User: What is the target, and where does the binder sit?

Model: It is the glycine cleavage system H protein from the Terrabacteria group. The site spans strands, loops and a helix, mixing acidic and hydrophobic side chains. All structures and binding effects described here are computed predictions, not measurements.

User: Here is the target: MTGVAAPPRQGPRRPLARNREGGRELAEEHYPEDLKYHPEHDWARVEDGTATFGITWYAQDSLGEVVFFDAPEVGAQVRKDEPYAEVESVKAVSDVFAPLSGEVIAVNEELADKPELINEDPYGRGWLVRVRLSDPSEIDELLDAAAYRDLLQSSE

And the starting minibinder, 90 residues long: MRRLREFAERIREEVENEEVYRQLEEFERKAERYPEDVVEEVIEKYGSLGDNIIRYLERNGDYDDELAENLFRRPFRRLERKIEREARRR

The two are predicted to dock like this:
Amino acid sequence: MTGVAAPPRQGPRRPLARNREGGRELAEEHYPEDLKYHPEHDWARVEDGTATFGITWYAQDSLGEVVFFDAPEVGAQVRKDEPYAEVESVKAVSDVFAPLSGEVIAVNEELADKPELINEDPYGRGWLVRVRLSDPSEIDELLDAAAYRDLLQSSE
Amino acid sequence: MRRLREFAERIREEVENEEVYRQLEEFERKAERYPEDVVEEVIEKYGSLGDNIIRYLERNGDYDDELAENLFRRPFRRLERKIEREARRR
Repeated sequence: MTGVAAPPRQGPRRPLARNREGGRELAEEHYPEDLKYHPEHDWARVEDGTATFGITWYAQDSLGEVVFFDAPEVGAQVRKDEPYAEVESVKAVSDVFAPLSGEVIAVNEELADKPELINEDPYGRGWLVRVRLSDPSEIDELLDAAAYRDLLQSSE
Repeated sequence: MRRLREFAERIREEVENEEVYRQLEEFERKAERYPEDVVEEVIEKYGSLGDNIIRYLERNGDYDDELAENLFRRPFRRLERKIEREARRR
């Protein structure tokens, strides 16, 4: 009957009123309040001396559909503000920057076969790596959600 | 080179595009100049990027020659670089 070809979000469940607003997808539900954010559009979820990294909703929307995540190895050292991985989309290849310094302790192995999880669930199943932090003071340099949303509006 | 052949066969089977076949043949020719163990390790580790492109094309349903050509150019080049880099480490 109705196929899977209903991506336009038809139906009574109103899409977020801002889903199709040109250039302004800054709704609060796209930027969880419990995360820290980097100006290069990376997020960190900090838990007890470790952090999980990913890219923000803005980053994945800008990239388009992701087809490959070129992950670091477990054990690799990453440094805040430096690239540690690459994401390839149908449109481009982009560096992924580390929001915090540390040692990679886990990589999301689902992304080898399902890299589109980065688009579909950037804050959940689309996580990239987990890191044991080497300098927790760096957390204070990251943006909260409100500051990140302000950055997006001021930089376009 | 079993994994290289399986990688190539999957693309030929799922992608009906002569330019992609030409790019793939070129990649295969370049890869075969390297030690078998290096090539097989790289394909094992990174070959899924080909399958991901195939799934993208299947999901969109609109199979455009130009799109397919562009989407496979980067993966073949990326794999070639990884083979070269791995060969130097050995």

What does K30R+L49Y+E58L do?

Model: The modelled interface deteriorates sharply, and the mutant cannot be placed reliably. In the starting binder, Leu49 on helix 3 rests against target Phe68, while Lys30 and Glu58 make no lasting contact. This mutant alone cannot show which mutation is responsible.

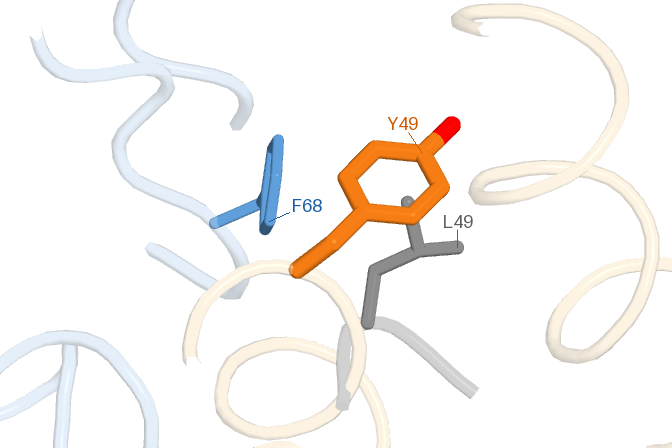
L49Y is overlaid on the earlier pose near target Phe68, with the old side chain gray, the new one orange and target residues blue. In every panel, a dashed line is a polar contact in that particular model; the text counts only contacts that most of the models share.

User: What about L49Y+L67V?

Model: The modelled interface improves, making this the best design so far. Tyr49 keeps the contact with target Phe68 and also reaches target Glu88, adding packing and a hydrogen bond. Binder position 67, on helix 4, has no steady partner before or after. Tyrosine's ring and hydroxyl probably explain the gain, though the mutations are not separated. Both carry forward.

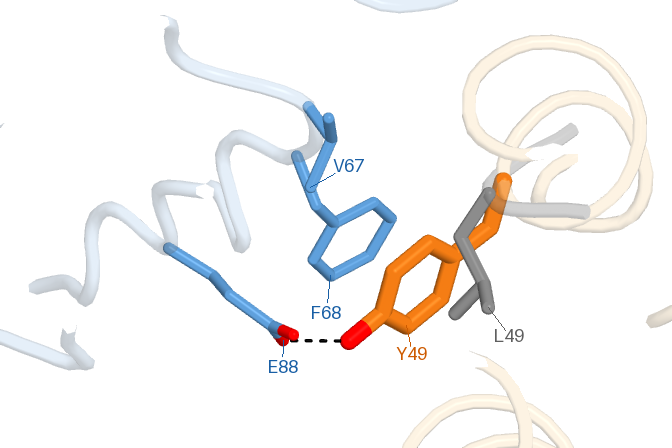
L49Y is shown with target Val67, Phe68 and Glu88.

User: And L71Q?

Model: The modelled interface deteriorates greatly, leaving no dependable pose. Leu71 on helix 4 lies against target Val90, and a polar amide probably suits that hydrophobic spot poorly.

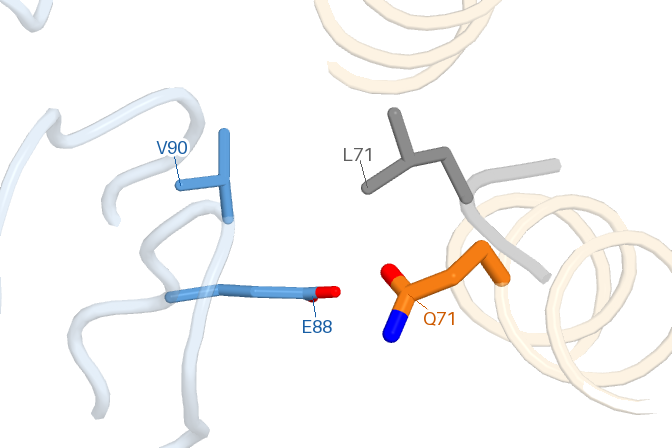
L71Q is shown with target Glu88 and Val90.

User: How does E41R fare?

Model: The modelled interface is essentially unchanged, so Glu41 stays. Neither side chain at this helix 3 position engages the target steadily, which may be why reversing the charge matters little.

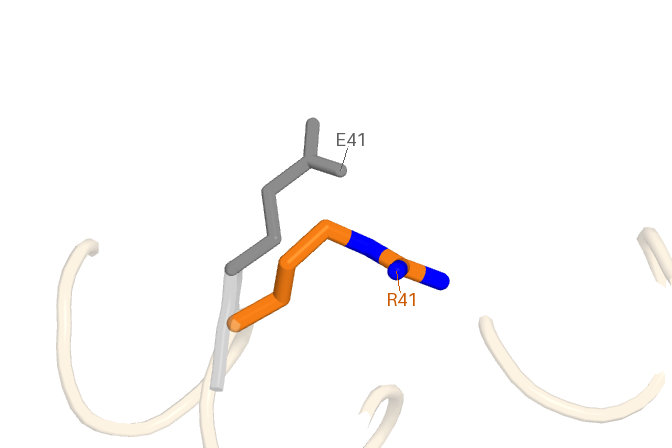
E41R is shown, with no target residue close enough to draw.

User: What happens with Y49M+N52L?

Model: The modelled interface deteriorates severely, and the binder's placement becomes uncertain. Methionine lacks the hydroxyl that bonds to target Glu88. Leucine lacks the amide through which Asn52, beside target Pro115, hydrogen-bonds to the target backbone at Val67 and Ala112. Either loss could matter.

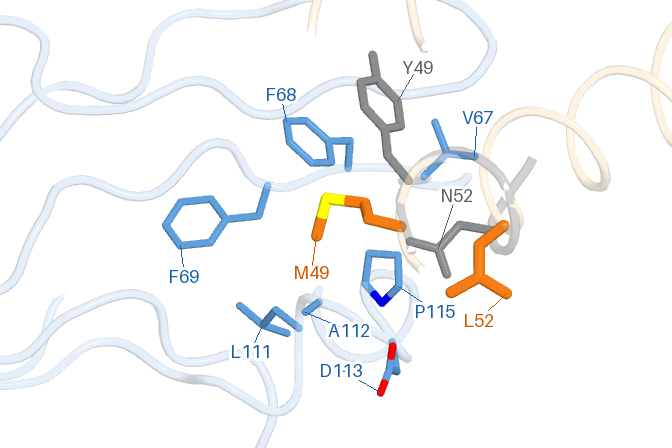
Y49M+N52L is overlaid on the earlier pose near target Val67, Phe68, Ala112 and Pro115.

User: And Y49G+Y56L+R74S?

Model: Here too the modelled interface deteriorates greatly, with no reliable pose. Besides removing the Tyr49 ring, this shrinks Tyr56, which covers target Glu65 and Val90, and removes the salt bridge from Arg74 to target Glu88. Their separate costs are unknown.

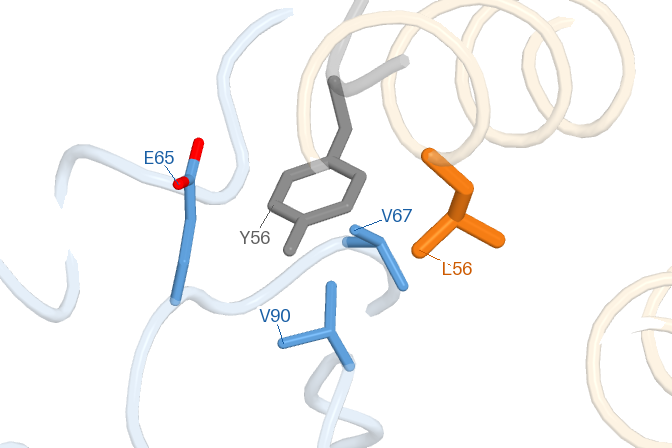
Y56L is overlaid on the earlier pose near target Glu65, Val67 and Val90.

User: What does R74Y do?

Model: The modelled interface deteriorates. Arg74 on helix 4 pairs with target Glu88 and leans on target Val93. Tyrosine touches both but carries no charge, and binder Arg78 also loses its salt bridge to Glu88. This acidic patch appears to prefer a positive partner.

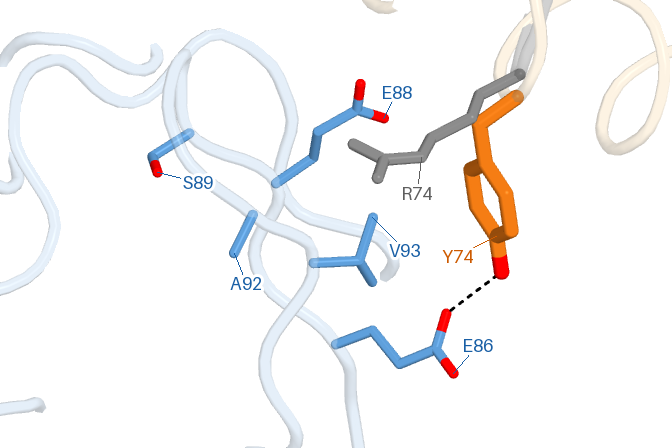
R74Y is shown with target Glu86, Glu88 and Val93.

User: How about R55K+R74F?

Model: Again the modelled interface deteriorates. Lys55 preserves arginine's hydrogen bond to the backbone of target Asp113. Phe74 still meets target Val93 but cannot form the salt bridge to Glu88, making it the likelier cause.

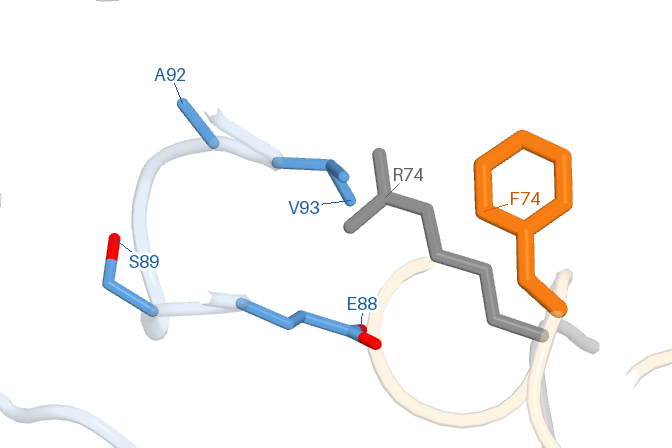
R74F is shown with target Glu88, Ser89, Ala92 and Val93.

User: And R74Y+R78K+K82I?

Model: With these helix 4 mutations, the modelled interface deteriorates. Tyr74 gains a hydrogen bond to target Glu86, and Lys78 still pairs with target Asp70 and Glu86, but neither keeps a salt bridge to Glu88. Ile82 gives up lysine's pairing with target Asp70 and only grazes Phe68. Poorer charge matching is a plausible explanation.

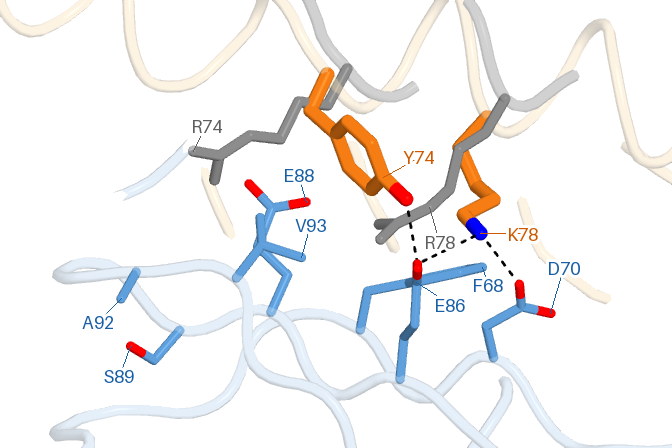
R74Y+R78K is shown with target Phe68, Asp70, Glu86, Glu88 and Val93.

User: What comes of Y49H+K82L?

Model: The modelled interface deteriorates steeply, and no trustworthy pose emerges. Histidine offers a shorter ring toward target Phe68 and Glu88, while leucine cannot replace the salt bridge from Lys82 to target Asp70. Both may contribute.

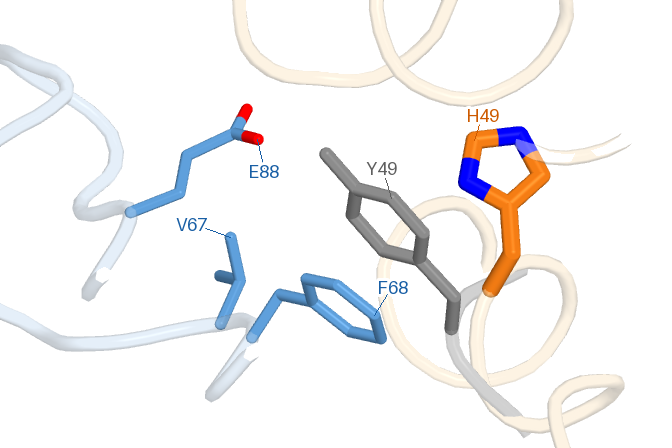
Y49H is overlaid on the earlier pose near target Val67, Phe68 and Glu88.

User: What about L71F?

Model: The modelled interface deteriorates greatly, leaving the binder without a settled placement. Phenylalanine is hydrophobic like leucine, but bulkier and flat. Together with L71Q, this suggests that the spot beside target Val90 selects for shape as well as hydrophobicity.

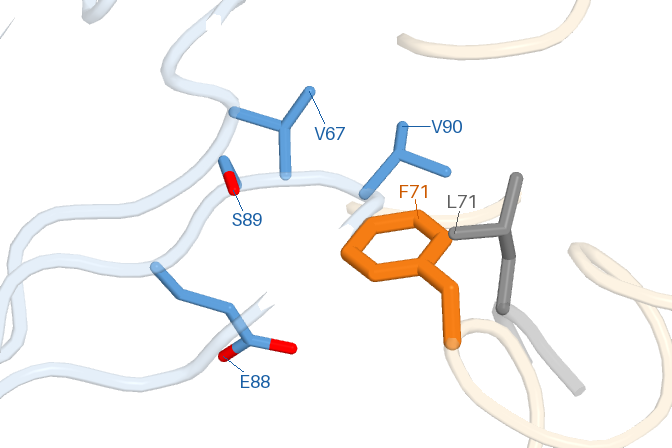
L71F is shown with target Val67, Glu88, Ser89 and Val90.

User: And Y56F+R78K?

Model: The modelled interface holds about level, and neither mutation is kept. Phe56 covers target Glu65 and Val90 as tyrosine does, so the hydroxyl seems dispensable. Lys78 loses the salt bridge to target Glu88 but retains those to Asp70 and Glu86, and lies against Phe68 and Asp70.

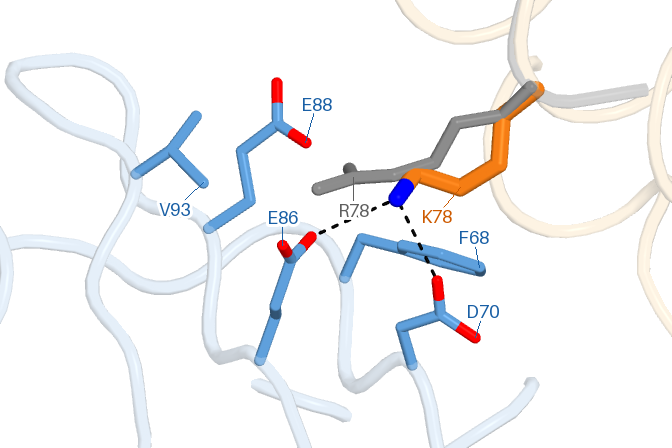
R78K is shown with target Phe68, Asp70, Glu86 and Glu88.

User: How does Y49T+I53V fare?

Model: The modelled interface deteriorates severely, with no dependable pose. Threonine is probably too short to span target Phe68 and Glu88, and valine trims the side chain that meets target Val67. Together they may underfill the hydrophobic patch.

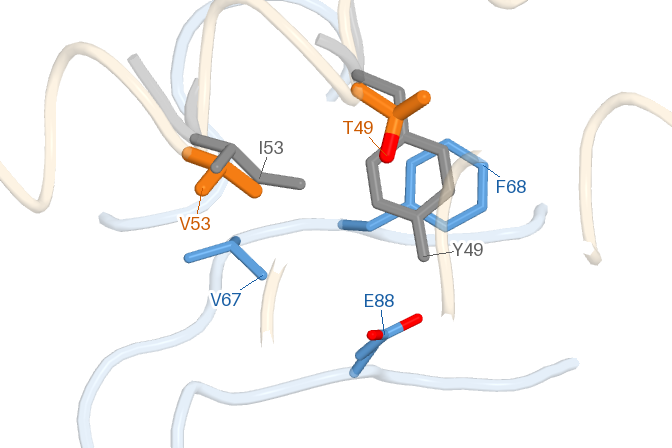
Y49T+I53V is shown with target Val67, Phe68 and Glu88.

User: What does P75M do?

Model: The modelled interface improves greatly, and this becomes the best design so far. Neither proline nor methionine touches the target steadily, so direct contact does not explain it. Neighbouring Arg74 gains hydrogen bonds to the target backbone at Ser89 and Val90 while leaving Val93. Proline lacks the backbone NH used in helical hydrogen bonding, so replacing it may let helix 4 position Arg74 better.

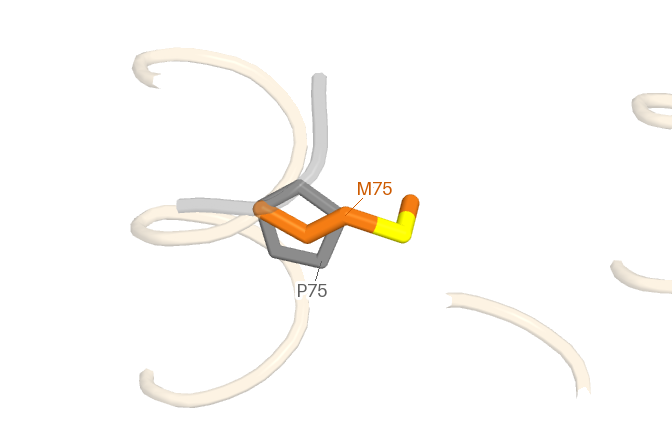
P75M is shown, with no target residue close enough to draw.

User: And Y49L+R55A+L71Y?

Model: The modelled interface deteriorates sharply, and the pose becomes uncertain. Leu49 cannot hydrogen-bond to target Glu88. Ala55 removes an arginine that now bonds to target Asp113 and Glu116. Tyr71 puts a large ring where leucine only brushes the target around Val90, possibly repeating the problem of L71F.

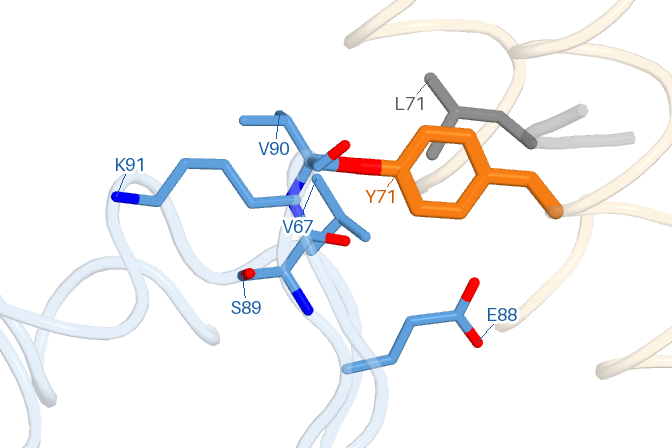
L71Y is shown with target Val67, Glu88, Ser89, Val90 and Lys91.

User: What about Y46W+Y49M?

Model: The modelled interface deteriorates by a wide margin. Both helix 3 positions still touch target Phe68, but Met49 loses the packing and hydrogen bond with target Glu88, and binder Arg78 stops packing against target Asp70. This fits a role for the Tyr49 hydroxyl, although tryptophan's bulk could also hurt.

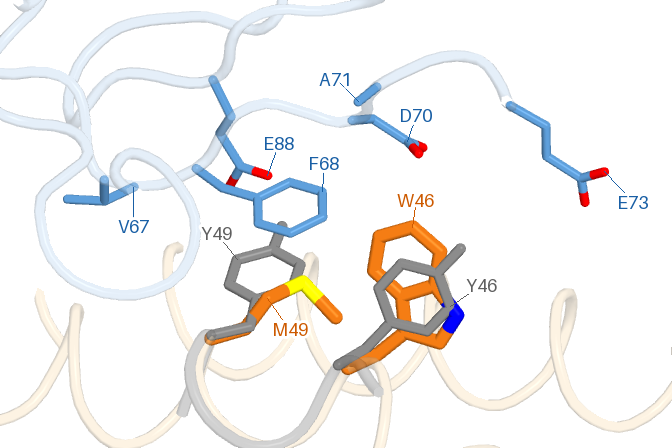
Y46W+Y49M is shown with target Phe68, Asp70 and Glu88.

User: What happens with S48Y+N52Q+Y56L?

Model: The modelled interface deteriorates greatly. Tyr48 touches target Ala112 without serine's hydrogen bond to its backbone. The longer Gln52 bonds to the target backbone at Ala112 and Asp113, letting go of Val67, while Leu56 still meets target Glu65 and Val90. Binder Tyr46 also loses target Phe68, and Tyr49 loses target Glu88, suggesting that helix 3 shifts.

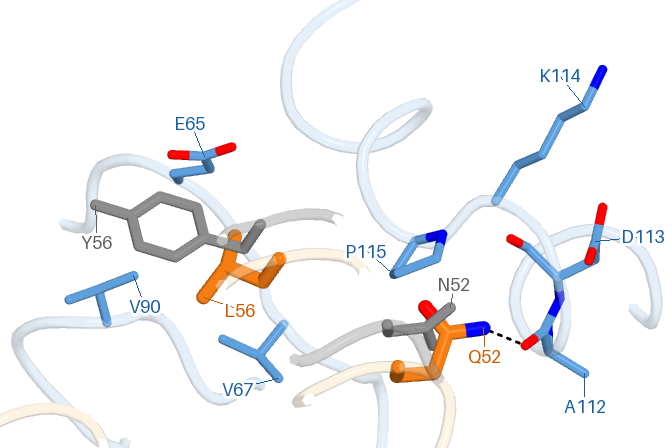
N52Q+Y56L is shown with target Glu65, Val67, Val90, Ala112 and Asp113.

User: And K30R+G61P+R78K?

Model: The modelled interface improves, and all three mutations are kept. Lys78 retains arginine's contacts, here including the salt bridges to target Asp70, Glu86 and Glu88. Binder Arg74 shifts its packing from target Glu88 to Val93. Binder positions 30, on helix 2, and 61, in a loop, have no steady target partner before or after. Proline might stiffen that loop, but the contacts do not clearly explain the gain.

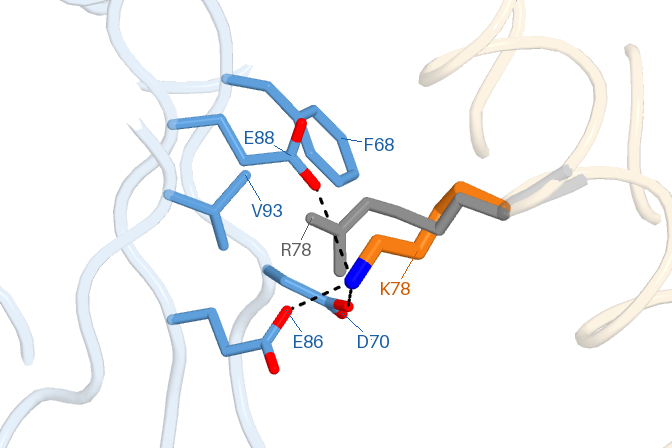
R78K is shown with target Phe68, Asp70, Glu86, Glu88 and Val93.

User: Which design is best overall?

Model: The one carrying K30R+L49Y+G61P+L67V+P75M+R78K. Its modelled interface improves greatly on the start and is predicted with confidence.

Its sequence is: MRRLREFAERIREEVENEEVYRQLEEFERRAERYPEDVVEEVIEKYGSYGDNIIRYLERNPDYDDEVAENLFRRMFRKLERKIEREARRR

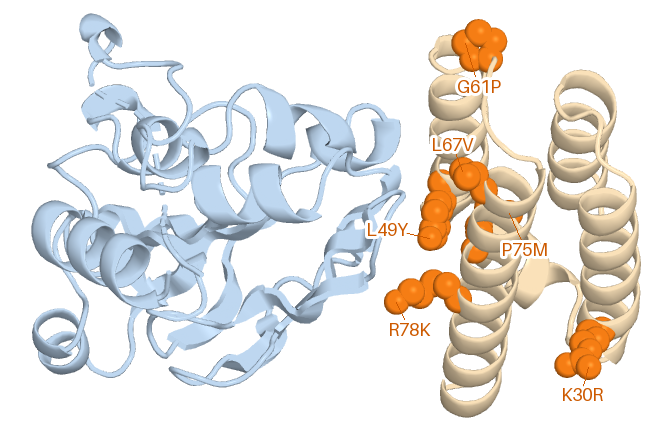
The whole final complex shows the target in pale blue and the binder in pale orange, with side chains that differ from the start as orange spheres.

User: What does this target want from a binder?

Model: The predictions favor closely fitting hydrophobic contacts bordered by positive charges. On binder helix 3, they favor Tyr49, which reaches both target Phe68 and Glu88, with Tyr46 also against Phe68. The short polar side chains of Ser48 and Asn52 suit the target backbone at Ala112, and Asn52 also reaches Val67. Either tyrosine or phenylalanine seems to serve at binder position 56.

On helix 4, they favor Leu71 beside target Val90, methionine over proline at 75, and Arg74 for target Glu88 and the nearby backbone. Positive side chains at binder positions 78 and 82 complement the target's Asp70, Glu86 and Glu88 cluster. Binder Lys45, Arg59 and Arg55 add contacts with target Glu73, Glu65 and the Asp113 backbone, respectively.

The predictions disfavor glutamine or an aromatic ring at binder position 71, and uncharged rings at 74. They also disfavor every mutant that replaces Tyr49 or Asn52, although those mutations always come with others.